Starting design (a nanobody, the binder): QVQLAESGGGLVQPGGSLRLSCSASGGKGAILAMGWYRQAPGKQRELVASIRMVVGDKTNYADSVKGRFTISRDNVEKRVYLEMNNLKPEDTAVYYCNARRRMTDYWGQGTQVTVSS
Target (a DUF5961 family protein, possibly one domain of it): MSNQEQTYLVRRSGERAGRLVQAQSIEEAAVAWLEVADAEDGELSVIVRPCDGHDEHCLVIDLGTGETRQC

Modelled complex:
């Protein structure tokens, strides 16, 4: 295993509140958030940031195709 | 209330191949992963293969099937396939389709795979 788990803050774009999740990467953090989110079909955007960092990553997730792209 | 429809099981000789298919329908919210578990007589249900349905398509396989089985998906139709090659008598089991949505697992009714001479 080359990656270690760490805490990420994940929030839906346009929302102020987020949720803390444990994950090994930005994409895995988005998946962990989806496990507890009330997300429906279609596209959604999430902002993912390591809890102890400053860099926000914006992902667009297509729940129909399963594909991910940067905002 | 995700409903899973399985097909593709049967009787095959050792060394043969089968392809399982499973489609998911119903329910609200995203299906995050799908896969296959199996249960042989007198044994516990075990993971065979799984594939992520969102944020990529990461796969997982049981050690006993690596190199012989391949899981794939059609995310638009919410369908997964298990291509089973070089089948062995030890693969004989009921195979169950599984889908995971928001911390909940859904199960198919199972399809029998029998590998015998």
């Amino acid at each position: 295993m080359s990656n270690q788990e760490q805490t990420y803050l994940v929030r839906r774009s346009g929302e102020r509140a987020g949720r803390l999740v444990q994950a090994q990467s930005i994409e895995e953090a988005a998946v962990a958030w989806l496990e507890v989110a009330d997300a429906e079909d279609g596209e959604l955007s999430v902002i993912v940031r390591p809890c102890d960092g400053h860099d926000e990553h914006c992902l667009v997730i297509d729940l129909g195709t399963g594909e991910t792209r940067q905002c | 209330q995700v409903q899973l429809a399985e097909s593709g099981g049967g009787l095959v000789q050792p060394g043969g191949s089968l392809r399982l298919s499973c489609s998911a329908s119903g329910g609200k919210g995203a299906i995050l992963a799908m896969g296959w578990y199996r249960q042989a007589p007198g044994k516990q249900r075990e993971l065979v293969a799984s594939i992520r349905m969102v944020v990529g398509d990461k796969t997982n396989y049981a050690d006993s099937v690596k190199g012989r089985f391949t899981i794939s998906r059609d995310n638009v139709e919410k369908r997964v396939y298990l291509e089973m090659n070089n089948l062995k008598p030890e693969d004989t089991a009921v195979y169950y389709c599984n889908a995971r949505r928001r911390m909940t697992d859904y199960w198919g009714q199972g399809t029998q795979v029998t590998v015998s001479s």

Every structure and binding effect described here is a model's prediction, not a laboratory finding. Residues are numbered sequentially along each chain, not by an antibody scheme.

The target site combines a helix, a neighboring strand and the loops beside them. The helix offers acidic Glu27, Glu28 and Glu35 alongside greasy Ala30, Val31 and Leu34. Ile61 and Thr68 lie on strands, and Leu63 and Gly64 in a loop. In the starting binder, Arg52 pairs with the target's Glu28, Arg100 with its Glu35 and Arg102 with its Asp38, while Val55 packs against Glu27, Val31 and Ile61.

## Candidate 1: Gly56Tyr

Problem: Gly56, in the binder's CDR2, only grazes the target's Gly66. Is this binder predicted to bind worse after Gly56Tyr than the best design so far, here the starting one?

Solution: Yes, it is predicted to bind worse, so the change is dropped. Tyr56 does pack on the target's Glu27, so the contacts don't explain the loss.

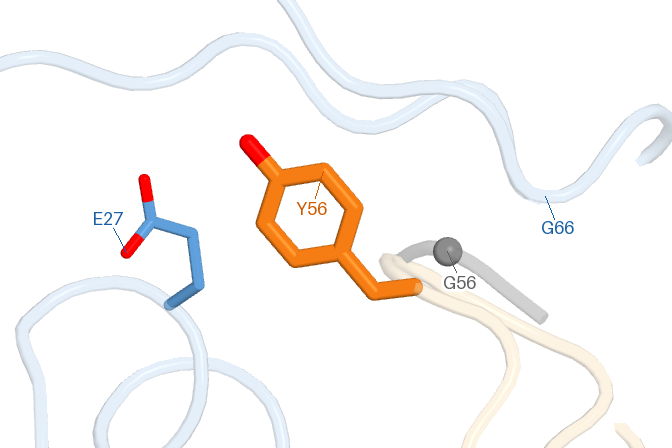
Close-up of Gly56Tyr with the target's Glu27 and Gly66; the old side chain is gray, the new one orange and the target's residues blue. In every panel, a dashed line is a polar contact in that particular model; the text follows the consensus of the predictions, so the two can differ.

## Candidate 2: Ala30Tyr/Met53Leu/Gly56Tyr/Asp57Thr

Problem: In CDR1, Ala30 packs on the target's Leu63. In CDR2, Met53 and Gly56 make only marginal contact, and Asp57 makes none that lasts. Please excuse the basic question, but what do these four changes do to predicted affinity for the target?

Solution: They raise it, and all four are carried forward. Tyr30 now packs on the target's Leu34, Ala39 and Leu63, and its side chain hydrogen-bonds to the backbone of Leu34 and Ala37. Tyr56 packs on Glu27 and Thr68. Two large aromatic side chains probably cover more of the target, but the changes arrive together, so none can claim the credit.

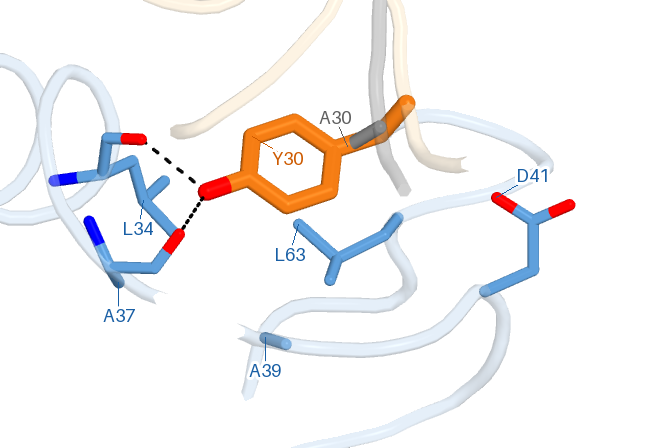
Close-up of Ala30Tyr beside the target's Leu34, Ala37, Ala39, Asp41 and Leu63.

## Candidate 3: Gly29Pro/Tyr30Arg/Leu32Ile/Val55Ile

Problem: Gly29 lies near the target's Asp41, Tyr30 has the contacts just described, and Leu32 packs on Leu34 and Glu35. Val55 packs on Glu27, Ala30, Val31 and Ile61. Classify the predicted effect of the four changes on affinity: enhancing, neutral or detrimental?

Solution: Detrimental, so the best design so far stands. Arg30 still reaches the target's Leu34, Ala37 and Ala39, and Ile32 and Ile55 keep their predecessors' contacts. Binder Arg102 loses its hydrogen bond to the backbone of Ala37. The contacts do not show which change does the harm.

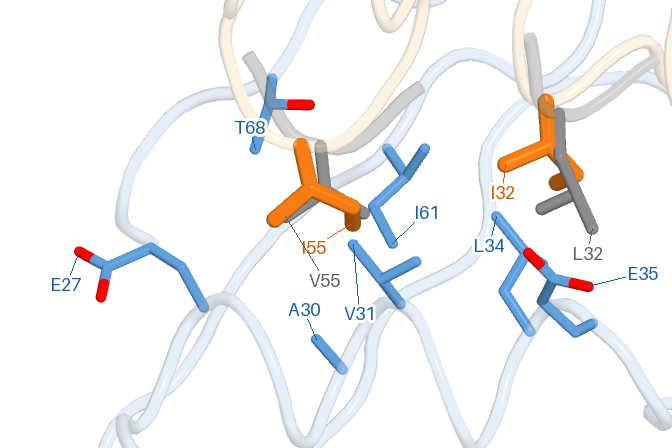
Close-up of Val55Ile and Leu32Ile with the target's Glu27, Ala30, Val31, Leu34, Glu35, Ile61 and Thr68.

## Candidate 4: Arg100Leu

Problem: Arg100, in CDR3, packs on the target's Glu35 and forms a salt bridge with it. I would be grateful to learn whether the Arg100Leu variant is expected to keep, gain or lose binding.

Solution: It is expected to lose binding, and arginine stays. Leu100 has no steady target contact, and the neighboring Met103 loses its backbone hydrogen bond to Glu35. The likely reason is charge: leucine cannot pair with an acidic residue.

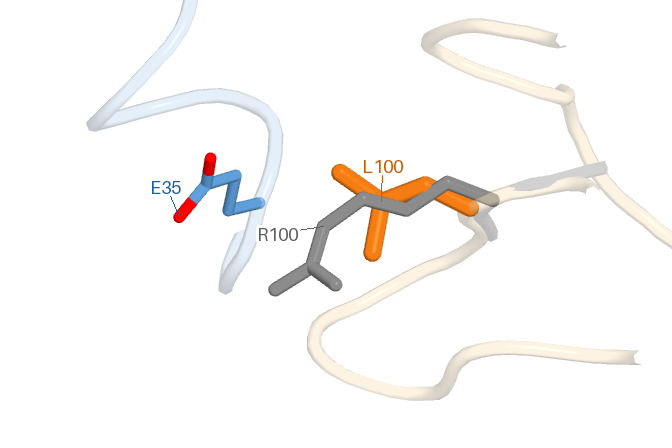
Close-up of Arg100Leu with the target's Glu35.

## Candidate 5: Tyr56Val/Arg100Met

Problem: Tyr56 packs on the target's Glu27 and Thr68, and its backbone hydrogen-bonds to Thr68. Arg100 holds Glu35. How is the variant with both changes predicted to fare against the best design so far?

Solution: It fares far worse and is set aside. Val56 keeps only the packing on Glu27, and Met100 has no steady target contact. Losing the positive charge at 100 probably hurts, as methionine is uncharged; the share due to position 56 is unknown.

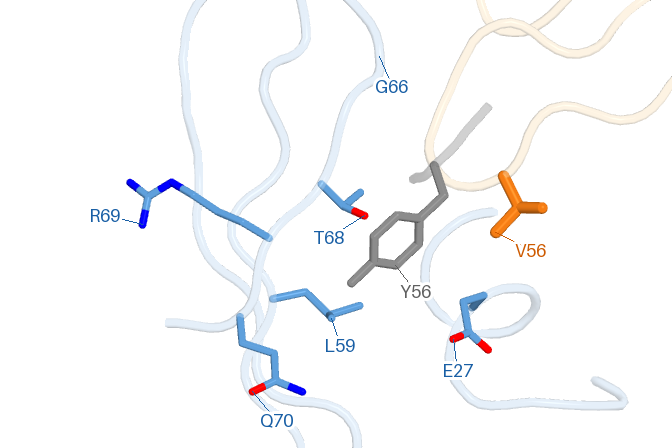
Close-up of Tyr56Val with the target's Glu27, Leu59, Gly66, Thr68, Arg69 and Gln70.

## Candidate 6: Leu32Ile

Problem: Leu32 packs on the target's Leu34 and Glu35. Can you tell me whether the Leu32Ile variant is predicted to be better, worse or the same as the best design so far?

Solution: Better, and Ile32 is carried forward. It packs on Glu35 but no longer firmly on Leu34, while binder Arg52 gains a salt bridge with Glu27. The two side chains are equally greasy and similar in size, so the contacts only partly account for the gain.

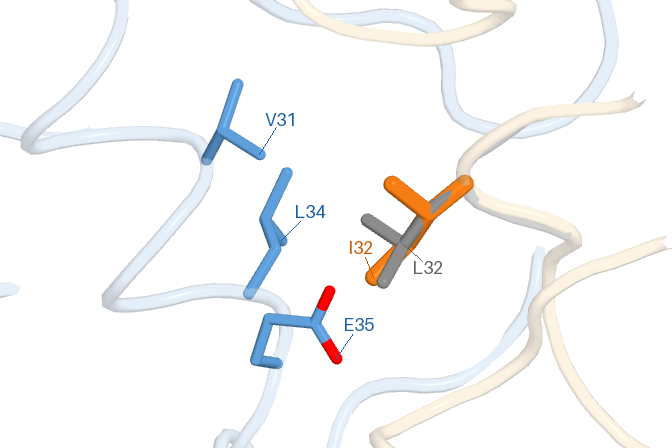
Close-up of Leu32Ile with the target's Val31, Leu34 and Glu35.

## Candidate 7: Tyr30Arg/Ile32Leu/Tyr56Phe/Arg102Met

Problem: Tyr30 packs on the target's Leu34, Ala39 and Leu63, Ile32 on Glu35, and Tyr56 on Glu27 and Thr68. Arg102 packs on Glu35 and hydrogen-bonds to the backbone of Ala37. Is this binder predicted to be worse after the four changes?

Solution: Yes, far worse, and none is kept. Arg30 and Phe56 still make good contact, but Met102 merely brushes Leu34 and Glu35. Methionine's side chain cannot replace arginine's hydrogen bond, which may contribute to the loss.

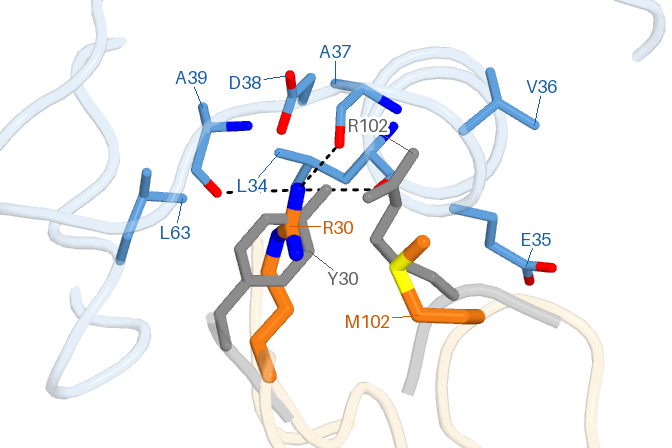
Close-up of Tyr30Arg and Arg102Met with the target's Leu34, Glu35, Val36, Ala37, Asp38, Ala39 and Leu63.

## Candidate 8: Asp105Asn

Problem: Asp105, in CDR3, has no steady contact with the target. What does Asp105Asn do to predicted affinity?

Solution: It leaves it about the same, so the change is not adopted. Asn105 makes no steady contact either. Removing a charge probably matters little this far from the target.

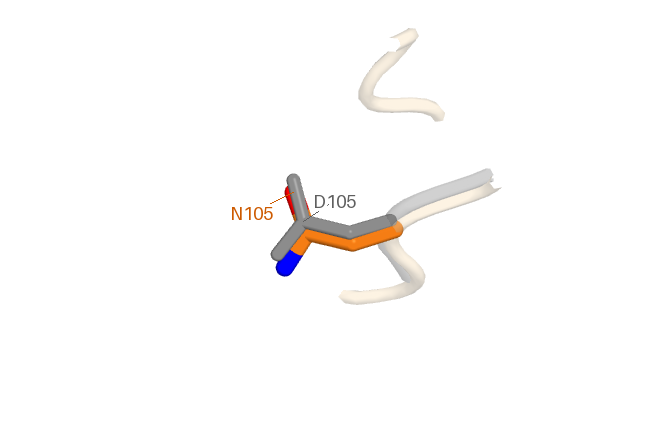
Close-up of Asp105Asn, with no target residue close enough to be drawn.

## Candidate 9: Ile32Leu/Val55Leu/Tyr56Pro/Arg102Lys

Problem: Ile32 packs on the target's Glu35, and Val55 fills the surface formed by Glu27, Ala30, Val31 and Ile61. Tyr56 covers Glu27 and Thr68, and Arg102 reaches Glu35 and Ala37. Would you class the predicted effect of these four changes as enhancing, neutral or detrimental?

Solution: Strongly detrimental, so the best design so far is unchanged. Leu55 still packs on Ala30, Val31 and Ile61, and Lys102 forms a salt bridge with Asp38, but Pro56 keeps only Glu27. Proline's smaller, non-aromatic side chain may cover less of the target, though the blame cannot be divided.

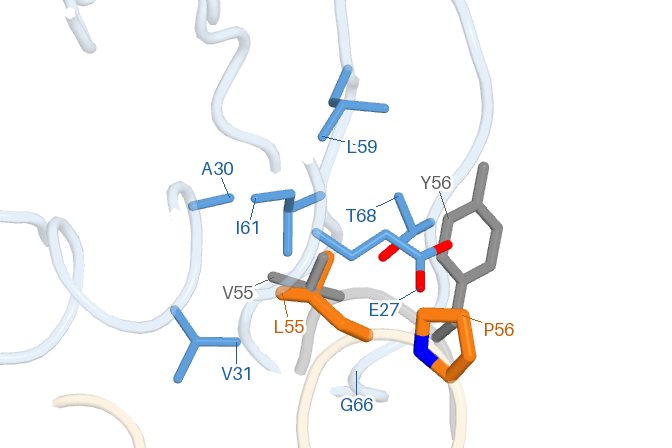
Close-up of Val55Leu and Tyr56Pro with the target's Glu27, Ala30, Val31, Leu59, Ile61, Gly66 and Thr68.

## Candidate 10: Val55Ile

Problem: Val55 packs on the target's Glu27, Ala30, Val31 and Ile61, with a backbone hydrogen bond to Thr68. Is the Val55Ile variant expected to keep, gain or lose binding?

Solution: It is expected to lose binding, so valine stays. Ile55 keeps the packing and adds Leu34, but the hydrogen bond to Thr68 disappears. The extra bulk may fit less comfortably, although the contacts do not prove it.

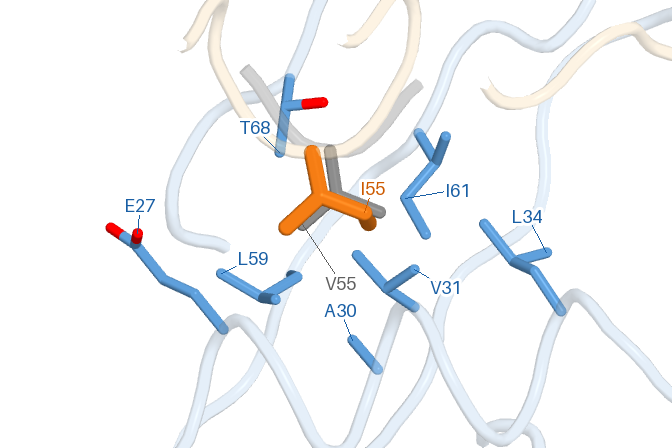
Close-up of Val55Ile with the target's Glu27, Ala30, Val31, Leu34, Leu59, Ile61 and Thr68.

## Candidate 11: Arg100Pro/Arg102Lys

Problem: Arg100 forms a salt bridge with the target's Glu35; Arg102 packs on Glu35 and hydrogen-bonds to the backbone of Ala37. How is this variant predicted to fare against the best design so far?

Solution: It fares worse, and both arginines remain. Pro100 has no steady target contact, and Lys102 only skims Glu35. Uncharged proline cannot restore the lost salt bridge, a likely part of the cost.

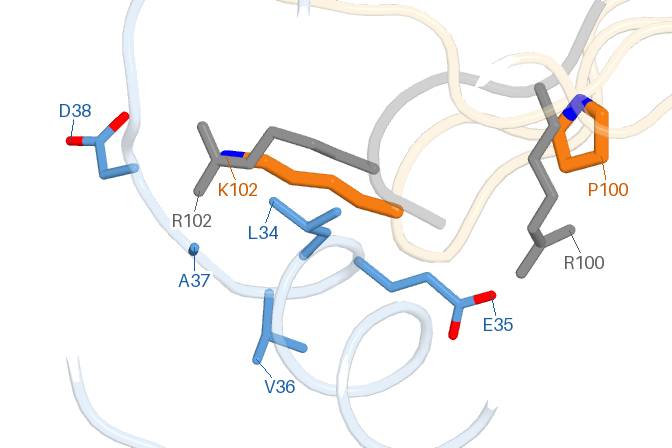
Close-up of Arg102Lys and Arg100Pro with the target's Leu34, Glu35, Val36, Ala37 and Asp38.

## Candidate 12: Gly29Pro/Val54Ala/Val55Thr/Tyr56Phe

Problem: Gly29 sits near the target's Asp41, and Val54 packs on Leu34. Val55 and Tyr56 together cover Glu27, Ala30, Val31, Ile61 and Thr68. Is this variant predicted to be better, worse or the same?

Solution: Far worse, and it is discarded. The model does not settle on a reliable placement for this variant, so there are no new contacts to interpret. Smaller Ala54 and more polar Thr55 probably weaken the greasy packing.

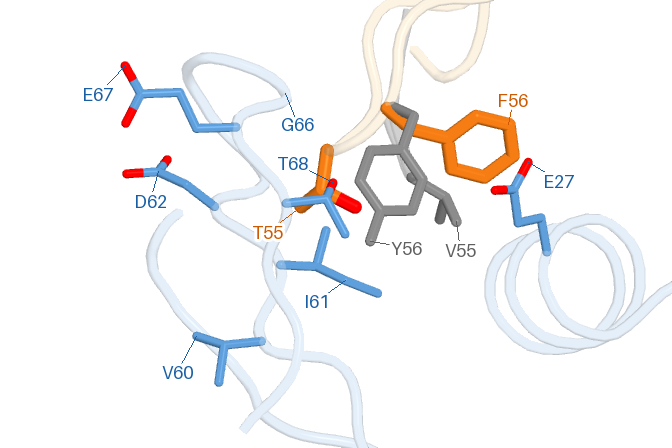
Close-up of Val55Thr and Tyr56Phe, with the variant laid onto the earlier design's pose, near the target's Glu27, Val60, Ile61, Asp62, Gly66, Glu67 and Thr68.

## Candidate 13: Met103Leu

Problem: Met103, in CDR3, packs on the target's Glu35 and hydrogen-bonds to it through its backbone. Is this binder predicted to be worse after Met103Leu?

Solution: No, it is predicted to bind about the same, and the change is not adopted here. Leu103 keeps both contacts and adds packing on Val36, while binder Val55 loses its backbone hydrogen bond to Thr68. One greasy side chain replaces another, which probably explains the small effect.

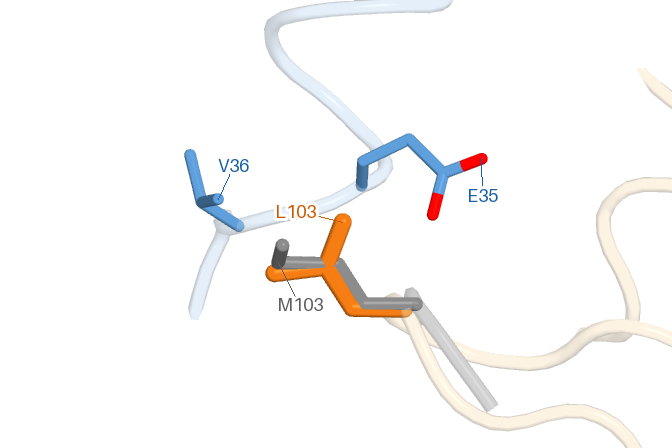
Close-up of Met103Leu with the target's Glu35 and Val36.

## Candidate 14: Ile32Phe/Tyr56Phe

Problem: Ile32 packs on the target's Glu35; Tyr56 packs on Glu27 and Thr68. What do the two changes do to predicted affinity?

Solution: They reduce it greatly, so both are rejected. Phe32 touches more of the target, namely Val31, Leu34 and Glu35, but Phe56 keeps only Glu27. Binder Arg102 and Met103 also lose hydrogen bonds to the target. Phe32's bulk may disturb its surroundings, but the pair cannot be separated.

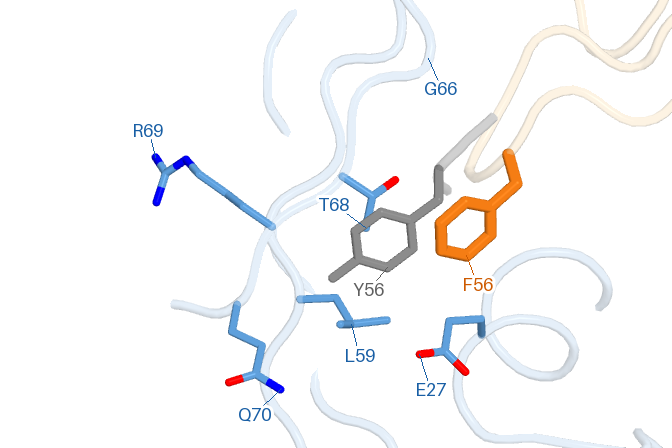
Close-up of Tyr56Phe with the target's Glu27, Leu59, Gly66, Thr68, Arg69 and Gln70.

## Candidate 15: Tyr30Val/Tyr56Phe/Arg100Ala/Arg102Asn

Problem: Tyr30 covers the target's Leu34, Ala39 and Leu63, and Tyr56 covers Glu27 and Thr68. Arg100 pairs with Glu35, and Arg102 reaches Glu35 and Ala37. Enhancing, neutral or detrimental to predicted affinity?

Solution: Detrimental, by a large margin; the best design so far holds. Val30 packs only on Leu63, Phe56 only on Glu27, Ala100 on nothing steadily, and Asn102 makes marginal contact. Losing two positive charges beside an acidic residue is a likely contributor.

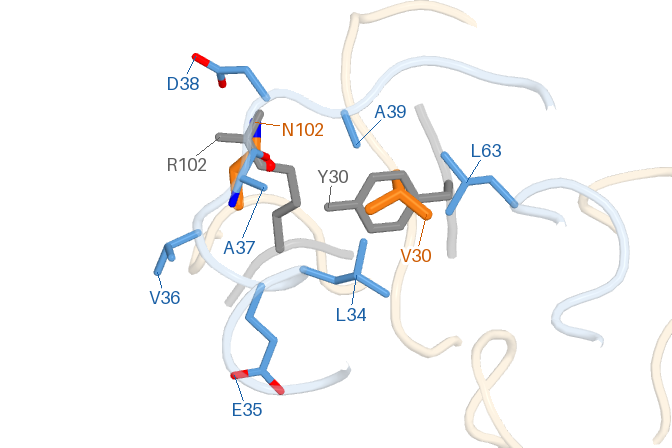
Close-up of Tyr30Val and Arg102Asn with the target's Leu34, Glu35, Val36, Ala37, Asp38, Ala39 and Leu63.

## Candidate 16: Tyr30Ala/Ile32Leu/Ala33Ser/Tyr56Gly

Problem: Tyr30, Ile32 and Tyr56 have the contacts already described, while Ala33 has no steady one. Is this variant expected to keep, gain or lose binding?

Solution: It is expected to lose a great deal of binding, and nothing is kept. Ala30 packs only on the target's Leu63, and Gly56 scarcely meets Gly66 and Thr68. Removing two large aromatic side chains probably uncovers much of the surface.

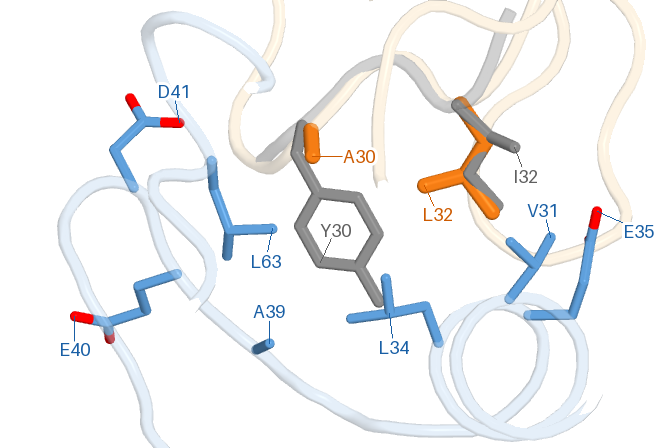
Close-up of Tyr30Ala and Ile32Leu with the target's Val31, Leu34, Glu35, Ala39, Glu40, Asp41 and Leu63.

## Candidate 17: Lys58Pro/Met103Leu

Problem: Lys58, in CDR2, forms a salt bridge with the target's Glu28, and Met103 holds Glu35. How is this pair of changes predicted to fare against the best design so far?

Solution: It fares better, and both changes are carried forward. Pro58 touches nothing steadily, but binder Leu53 and Tyr56 gain backbone hydrogen bonds to Gly66, and Leu103 adds Val36. Since Met103Leu alone is about neutral, Lys58Pro probably matters, perhaps because rigid proline steadies the loop.

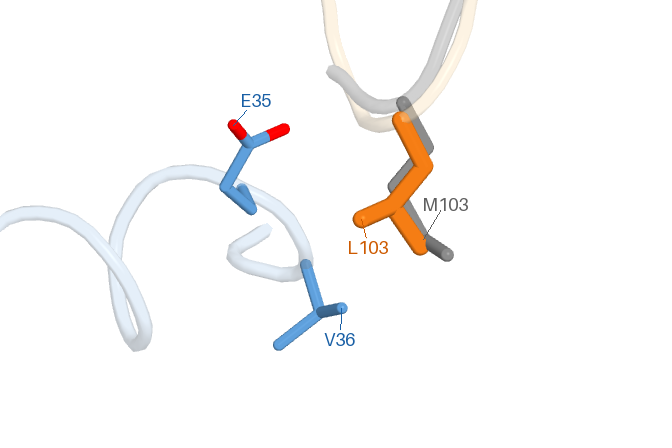
Close-up of Met103Leu with the target's Glu35 and Val36.

## The final design

The last candidate is the best overall, and is predicted to bind far better than the starting design. It carries Ala30Tyr, Leu32Ile, Met53Leu, Gly56Tyr, Asp57Thr, Lys58Pro and Met103Leu.

Final design: QVQLAESGGGLVQPGGSLRLSCSASGGKGYIIAMGWYRQAPGKQRELVASIRLVVYTPTNYADSVKGRFTISRDNVEKRVYLEMNNLKPEDTAVYYCNARRRLTDYWGQGTQVTVSS

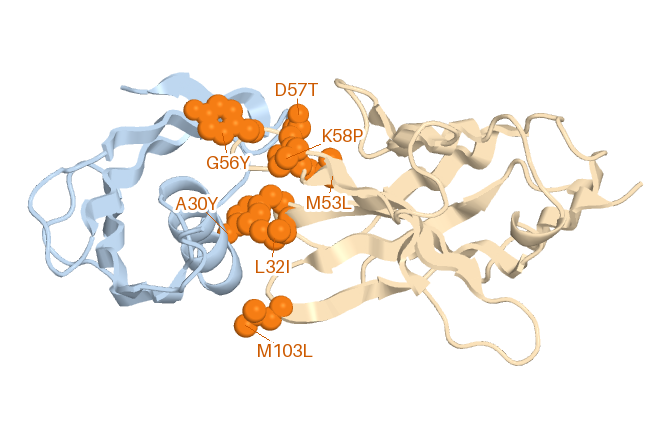
The whole final complex, with the target in pale blue, the binder in pale orange and the side chains that differ from the start as orange spheres.

## What this target wants from a binder

The predictions favor a positive charge facing the target's Glu35. Arg100 is the clearest case: leucine alone is worse there, and methionine, proline and alanine appear only in losing combinations. Arg102 also looks worth keeping, since methionine, lysine and asparagine all lose, though never tested alone.

They favor tyrosine at 30, over the target's Leu34, Ala39 and Leu63; arginine, valine and alanine there all sit in losing groups. Tyrosine at 56 comes with more doubt. It loses when added alone to the starting design, wins within a group, and every later replacement loses in company.

Greasy positions need the right shape, not just more bulk. Isoleucine beats leucine at 32, and valine beats isoleucine at 55, each in a single-change comparison. At 103, leucine and methionine are about equal.

Not every charge earns its place. Lys58 gives up a salt bridge with the target's Glu28 in a winning pair, and Asp105 can become asparagine with little effect. The things to avoid are uncharged residues at 100, extra bulk at 55, and judging a change only by how many contacts it adds.